A binder for this site on the YdhG-like domain-containing protein from Cryobacterium faces a mixed chemical surface. Tryptophans and a methionine lie among histidines, lysines and glutamates, spread over strands and loops, so covering the nonpolar groups also means accommodating their polar neighbours.

Target sequence: MTTPTPPPTTMAAYVAKPTGALAAVVTALRAKLDIGLPETSTELWHGHPVWMDDGVPVAGFKAYPTFVTVLFWRGQAIVDGSGKLNASGSAEMAEFKLRSIDDLDEALFDGWIQQVRELEAA

Starting antibody Fv: VH: QVQLVQSGAEVKKPGASVKVSCKASGYTFTYYDMNWVRQAPRQGLEWMGMIEPFGGYTRYAQKFKDRVTMTRDTSTSTVYMELSSLRSEDTAVYYCARLLTLMSGGDNSDYWGQGTLVTVSS VL: DIVMTQTPLSLSVTPGQPASISCRSSESLPVIFGRPILYWYLHKPGQPPQLLIYLGSIRYSGVPDRFSGSGSGTDFTLKISRVEAEDVGVYYCMQDRNGLYTFGGGTKVEIK

Modelled complex:
């Protein structure tokens, strides 16, 4: 019977919804992905942010109540010495979960983005 | 083990509404979209719509968009499909389904509820 | 909405013989990993639909290798190399464009 809050329909509206520690996370992720994937366009795909290269998903994130998951659609091809990037599902995907901005090693994350950018260029 | 357990059969008169529930267990409810699919007697499968249960984001098939509302209750891991202004051609078995998708991490599996028969008769 | 058109509407097949089902989309389907986001389902009476193939060609867990899918762009095919009695039912293709799904009209497969 209660009327739920309408879901976001834009990137800006989506990024504005998380609060507390996760607000900083989604703000940083958007900035990093926008900068690192300049050839992409963004859209909400199945209700969450996705960076698309000519209709092909490259990276995205989804905010949950207590963490944000970053997805790289070709993430299993990333060379990752940190052990933080985990295979996801039965596809070529990998994911990384963040509970606060302290979970974001910027140099490491920038390196992951550069690798997927190069994979999409090849 | 994943289970999708639906509410029981319903008999309705034309012009009424029906609200079918689907309770999910065995997985983290907010990680996966939930879909509704129906089949009328001697007809094919029809996708009706979906809900993304964390954010409440929905998409509806054009045929149903003016009559269907999908909602969820994350505290009970339950989704609802309400169809209004019922007609005799809405007599069908209604399924909830967690369809396989590559838009989120985790397991990439396909699960269906047992189905709910809704009969619309005068 | 994308329209999915299946042919034939029905097949009557001698056990052990092959079957082929065609699905055509009204526009090119989205692609991931070089594959179309296209599914094949089998729906037997009294049971929920069962997933057979996803991404156009990948068999779902537990699906026998006599089922195979192929195609790209707008034209897709499901093949059953040797039809068995348990394969009787209605086959559907399905597409997913950003959470907007469409089923084909179905192809009924029967044993003669």
């Amino acid at each position: 019977m209660t009327t739920p809050t309408p879901p976001p329909t834009t990137m800006a509206a989506y990024v504005a919804k998380p609060t507390g520690a996760l607000a900083a996370v989604v703000t940083a992720l958007r900035a990093k992905l926008d900068i690192g994937l300049p050839e992409t366009s963004t859209e909400l795909w199945h209700g969450h942010p996705v960076w698309m290269d000519d209709g092909v998903p490259v990276a995205g994130f989804k905010a949950y109540p207590t963490f944000v998951t970053v997805l790289f659609w070709r993430g299993q091809a990333i060379v990752d010495g940190s052990g933080k990037l985990n295979a996801s599902g039965s596809a070529e995907m990998a994911e990384f979960k963040l509970r606060s901005i302290d979970d974001l090693d910027e140099a490491l994350f920038d390196g992951w983005i550069q690798q997927v950018r190069e994979l999409e260029a090849a | 083990q994943v289970q999708l357990v639906q509410s029981g059969a319903e008999v309705k008169k034309p012009g009424a509404s029906v609200k079918v529930s689907c309770k999910a267990s065995g997985y983290t409810f907010t990680y996966y979209d939930m879909n509704w699919v129906r089949q009328a007697p001697r007809q094919g499968l029809e996708w009706m719509g979906m809900i993304e249960p964390f954010g409440g984001y929905t998409r509806y098939a054009q045929k149903f968009k003016d009559r269907v509302t999908m909602t969820r209750d994350t505290s009970t891991s339950t989704v609802y499909m309400e169809l209004s202004s019922l007609r005799s051609e809405d007599t069908a078995v209604y399924y909830c389904a967690r369809l396989l998708t590559l838009m989120s991490g985790g397991d990439n599996s396909d699960y269906w509820g047992q189905g709910t028969l809704v009969t619309v008769s005068s | 909405d994308i329209v999915m058109t299946q042919t034939p509407l029905s097949l009557s097949v001698t056990p052990g013989q092959p079957a082929s089902i065609s699905c055509r989309s009204s526009e090119s389907l989205p692609v991931i990993f070089g594959r179309p986001i296209l599914y094949w389902y089998l729906h037997k009476p009294g049971q929920p639909p069962q997933l057979l193939i996803y991404l156009g060609s990948i068999r779902y867990s537990g699906v026998p290798d006599r089922f195979s899918g192929s195609g790209s762009g707008t034209d897709f095919t499901l093949k059953i190399s040797r039809v068995e009695a348990e394969d009787v039912g209605v086959y559907y293709c399905m597409q997913d464009r950003n959470g907007l799904y469409t089923f084909g009209g179905g192809t009924k497969v029967e044993i003669k």

All structures and binding effects described here are computed, and however reasonable they look, none has been measured. Numbering is sequential along each chain. Binder residues carry VH or VL, and unprefixed residues belong to the target. Each mutant is built on, and compared with, the best design so far, called the template.

VH L102F/VL P30V is superior by the score. In CDR-H3, VH F102 keeps the leucine's backbone hydrogen bond to W73, while in CDR-L1, VL V30 rests against W45, where proline had no stable contact. Nearby backbone hydrogen bonds rearrange, and VH E52 loses its salt bridge to K62. Covering the tryptophan may contribute, but the two edits cannot be separated. Both enter the template.

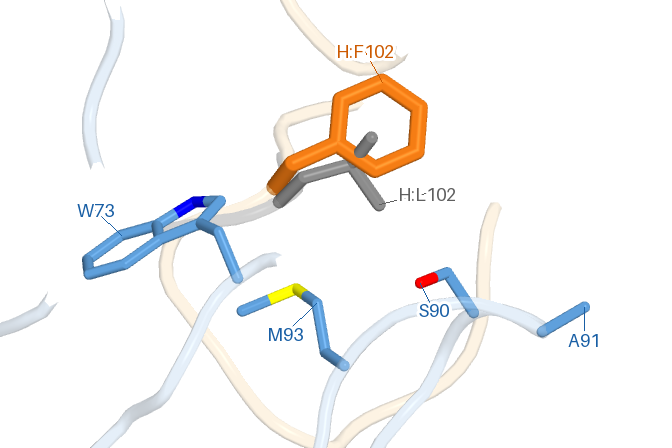
VH L102F beside W73 and M93, with the old side chain gray, the new one orange and target residues blue. Dashes in these pictures mark polar contacts in a single prediction; the text goes by what most predictions agree on, which may be fewer bonds.

VH G105T/VL V30L leaves predicted affinity about the same. The threonine in CDR-H3 retains glycine's backbone bond to G89, adds hydrogen bonds to S88 and E95, and lies against M93 and E95. The leucine reaches G55 as well as W45. These extra contacts bring no evident benefit, and the template stands.

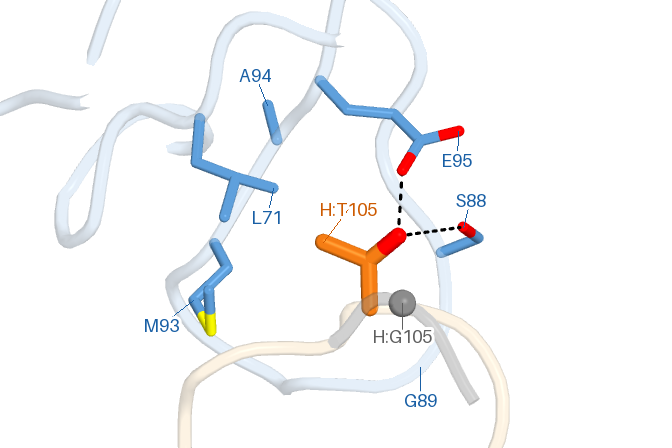
VH G105T with S88, G89, M93 and E95.

VH M50G is expected to hurt binding. This CDR-H2 methionine only grazes H46, but with glycine in its place, VH Y57 and VL Y101 both lose their packing against that histidine. The methionine probably supports the side chains around it.

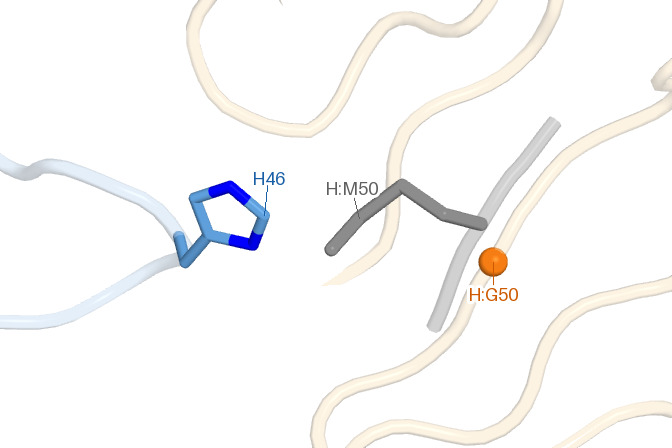
VH M50G near H46.

Predicted affinity is much lower for VH Y57I/VL F33Y. The isoleucine in CDR-H2 keeps the tyrosine's contacts with P7 and G47 but misses H46, as VL Y101 now does too. In CDR-L1, VL Y33 stays on W73 and E92 but leaves M93. Either a less enclosed histidine or a hydroxyl in a largely nonpolar patch could be responsible.

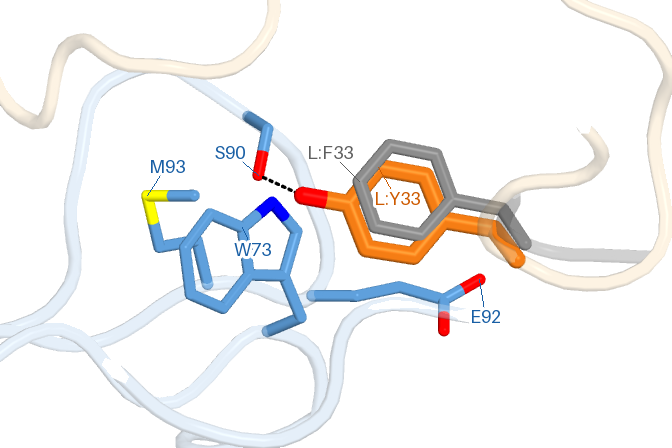
VL F33Y with W73, E92 and M93.

VH T101N/VH G105A has higher predicted affinity. Where threonine only brushed H46, VH N101 lies against it and forms a hydrogen bond. VH A105 moves its backbone bond from G89 to S90 and fits against M93, A94 and E95, while VH Y31 gains a backbone bond to K62. A polar partner for the histidine and a compact methyl group are both plausible gains, and the two CDR-H3 edits are carried forward.

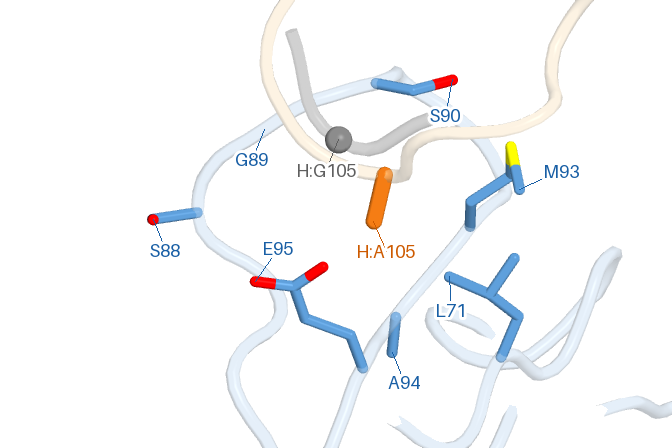
VH G105A among G89, S90, M93, A94 and E95.

By the score, VL V31W/VL N98L is inferior. In CDR-L3, VL N98 hydrogen-bonds to the backbone of L44 and H46; leucine cannot, and keeps only the packing against W45. VH N101 and VL G99 also lose their bonds to H46. The tryptophan remains as peripheral as the valine, which makes the missing amide the likelier cause.

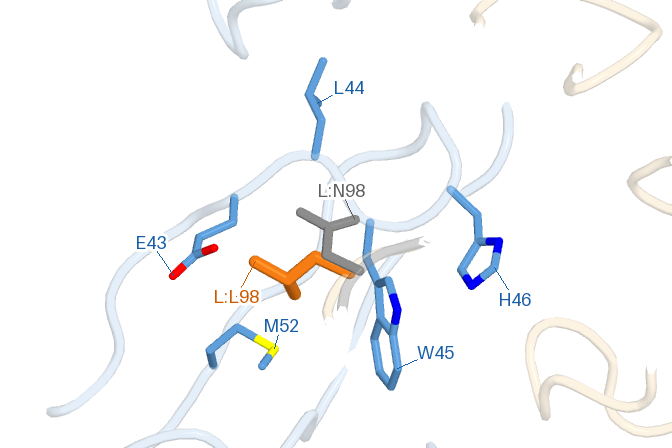
VL N98L beside L44, W45 and H46.

VH M103R/VH A105Y is far inferior by the score. In the template, VH M103 nestles among W45, H46, H48 and W73, with its backbone bonded to K62. The mutant cannot be placed reliably on the target, so its contacts are unknown. A charge in that aromatic pocket, or a large ring replacing the alanine, may be hard to accommodate.

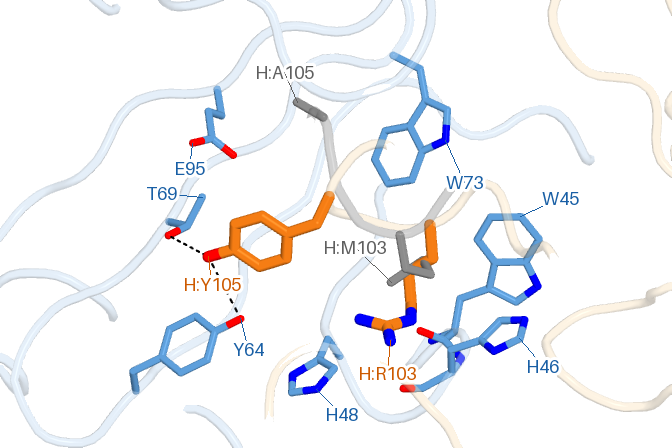
VH M103R/VH A105Y with W45, H46, H48, W73 and E95.

With VH D33S/VL D96N, predicted affinity is lower. The two aspartates, in CDR-H1 and CDR-L3, each hydrogen-bond to H46, whereas their neutral replacements hardly reach it. Carboxylates are good acceptors for a histidine's ring NH groups, and polarity alone appears to be no substitute for this pair.

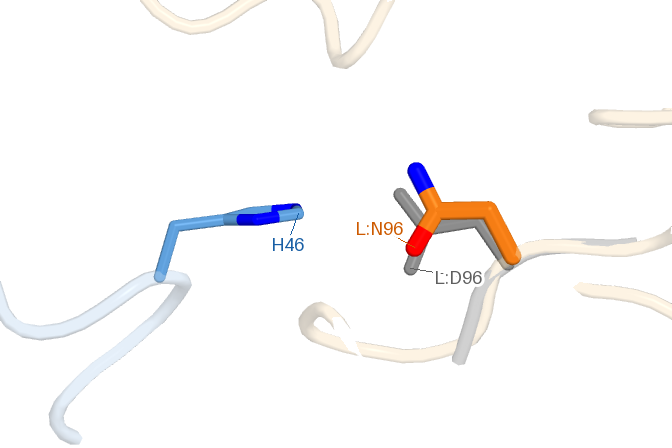
VL D96N near H46.

VH E52S/VH A105K is expected to hurt binding badly. The serine in CDR-H2 gives up the glutamate's contact with H48. The lysine forms a salt bridge with E95 but loses the alanine's backbone bond and close packing, and VH N101 no longer bonds to H46. The new charge pair apparently cannot repay these losses.

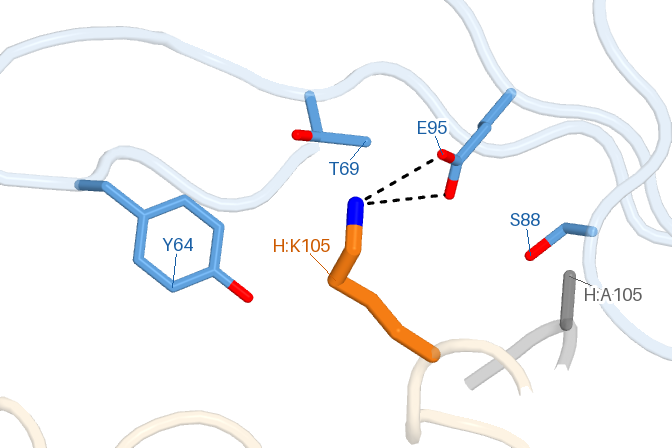
VH A105K near Y64, S88 and E95, with the old binder laid onto the new pose.

The single edit VH D33F is inferior by the score. Phenylalanine touches H46 but cannot replace the aspartate's hydrogen bond. The bond from VH N101 to H46 also disappears, along with the contact between VL V30 and W45. This suggests that the histidine needs a polar partner here more than nonpolar cover.

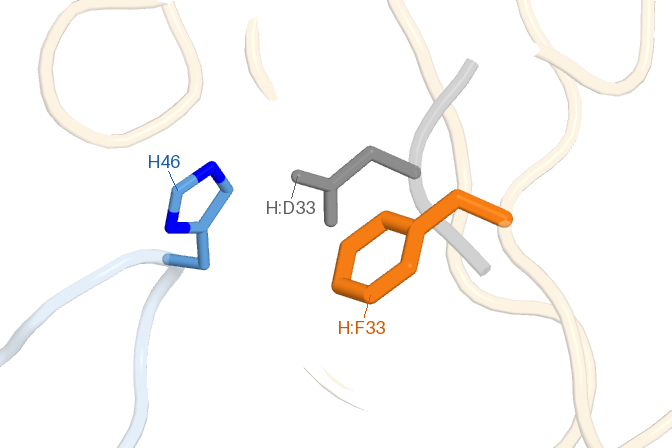
VH D33F beside H46.

Predicted affinity falls with VH E52D/VL I37V. The shorter acid exchanges packing against H48 for a hydrogen bond to it. Neither residue at VL position 37 contacts the target consistently, although VL I32, in the same loop, loses W73. Weaker packing may be the cost, but it cannot be assigned to either edit.

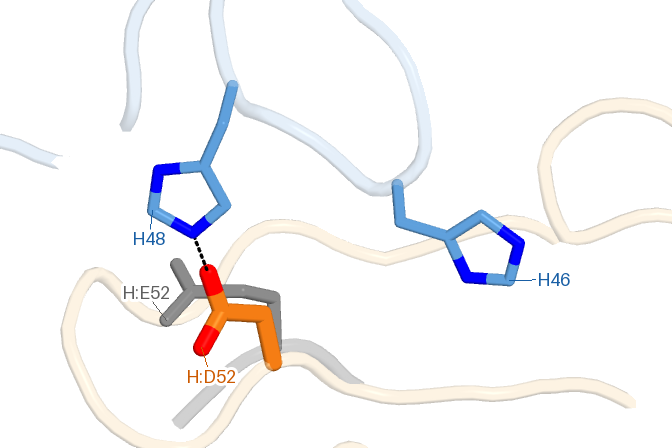
VH E52D with H46 and H48.

VH Y57E/VL V31I is expected to hurt. The tyrosine covers H46 and G47, while the glutamate meets only P7. VL position 31 stays at the margin, so loss of the aromatic ring is the more probable explanation, consistent with the earlier isoleucine at VH position 57.

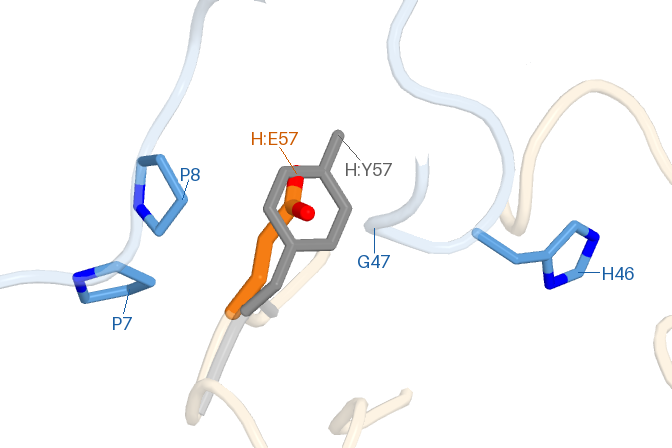
VH Y57E with P7, H46 and G47.

VL N98F on its own lowers predicted affinity. The ring keeps W45 and adds M52 and G55, but forfeits the asparagine's bonds to the backbone of L44 and H46. As with leucine here, hydrophobic contact seems a poor exchange for satisfying the target's backbone polar groups.

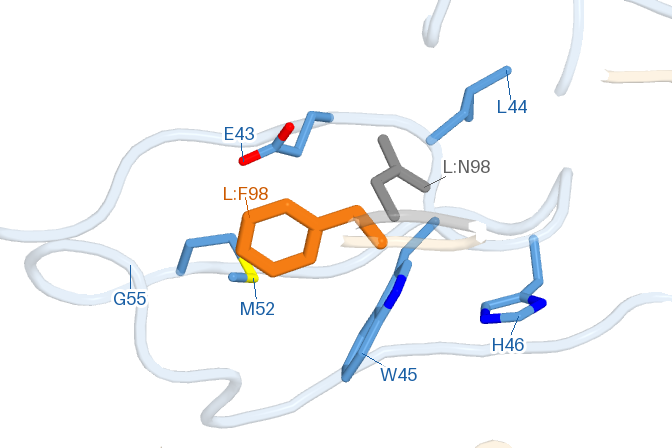
VL N98F among L44, W45, H46, M52 and G55.

VH T30L/VL V31M is about level with the template by the score. Before and after, VH position 30 only skims Y64, and VL position 31 only skims G55, V56 and P57. Both seem too peripheral for these edits to matter, and neither edit is retained.

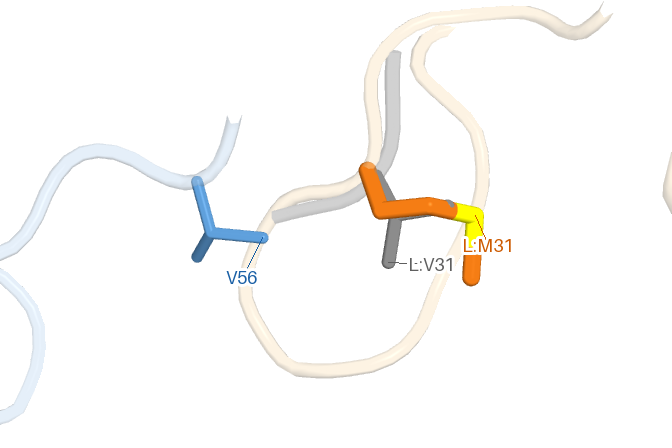
VL V31M near V56.

For VH A105D/VL N98F, predicted affinity is lower. The aspartate trades the alanine's contacts for salt bridges with K62 and K97 and a hydrogen bond to Y64, but sits close to the like-charged E95. The phenylalanine again lacks the asparagine's hydrogen bonds, and VH N101 loses its bond to H46. Since VL N98F is unfavorable alone, the aspartate's own effect is unresolved.

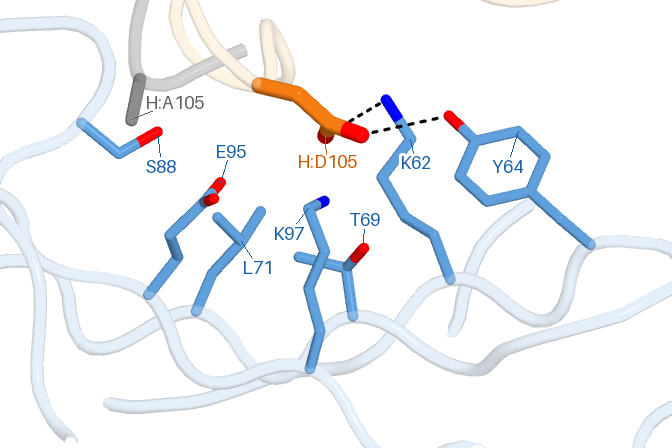
VH A105D near K62, Y64, E95 and K97, with the old binder laid onto the new pose.

VH F54T is expected to help binding. In CDR-H2, the phenylalanine lies against Y64 and P65, and threonine keeps only Y64. The contacts do not explain the gain, though a smaller, more polar side chain may suit this spot. The edit is kept.

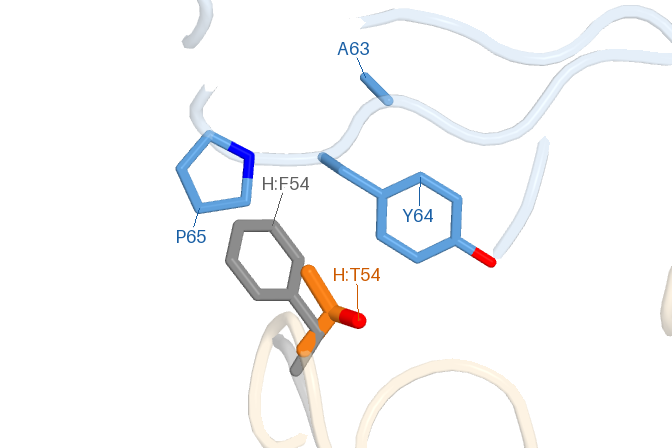
VH F54T beside A63, Y64 and P65.

The best design overall combines VH F54T/T101N/L102F/G105A with VL P30V. It is far superior to the starting Fv by the score, and its interface is modelled with confidence.

Final sequence: VH: QVQLVQSGAEVKKPGASVKVSCKASGYTFTYYDMNWVRQAPRQGLEWMGMIEPTGGYTRYAQKFKDRVTMTRDTSTSTVYMELSSLRSEDTAVYYCARLLNFMSAGDNSDYWGQGTLVTVSS VL: DIVMTQTPLSLSVTPGQPASISCRSSESLVVIFGRPILYWYLHKPGQPPQLLIYLGSIRYSGVPDRFSGSGSGTDFTLKISRVEAEDVGVYYCMQDRNGLYTFGGGTKVEIK

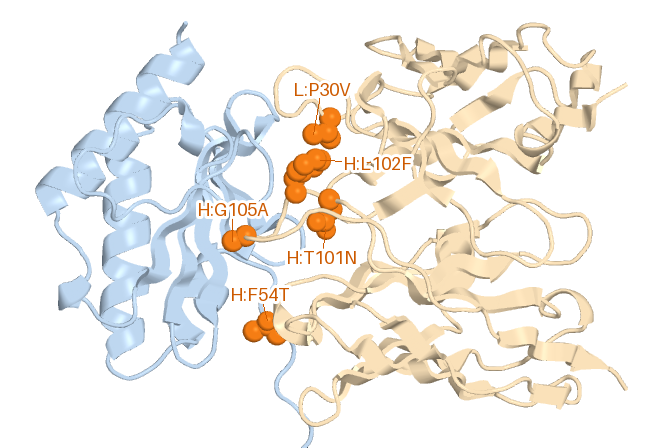
The whole final complex, with the target pale blue, the binder pale orange and side chains that differ from the start as orange spheres.

The predictions favor a binder that surrounds target H46 with hydrogen-bonding partners, namely VH D33, VH N101, VL D96 and the backbone of VL G99. The rings of VH Y57 and VL Y101 enclose these bonds, apparently supported by VH M50, and the amide of VL N98 holds the adjacent target backbone. Nonpolar side chains suit the patch around W45, W73 and M93, with VH M103 in the aromatic pocket and VH F102, VL V30, VL I32 and VL F33 around it. Threonine is preferred to phenylalanine at VH position 54. On the evidence of paired edits only, the predictions also favor a small residue at VH position 105 and glutamate at VH position 52. They disfavor replacing the hydrogen bonds around H46 with hydrophobic bulk, stripping away its surrounding packing, and putting large or charged residues at VH positions 103 and 105, even where a new salt bridge forms.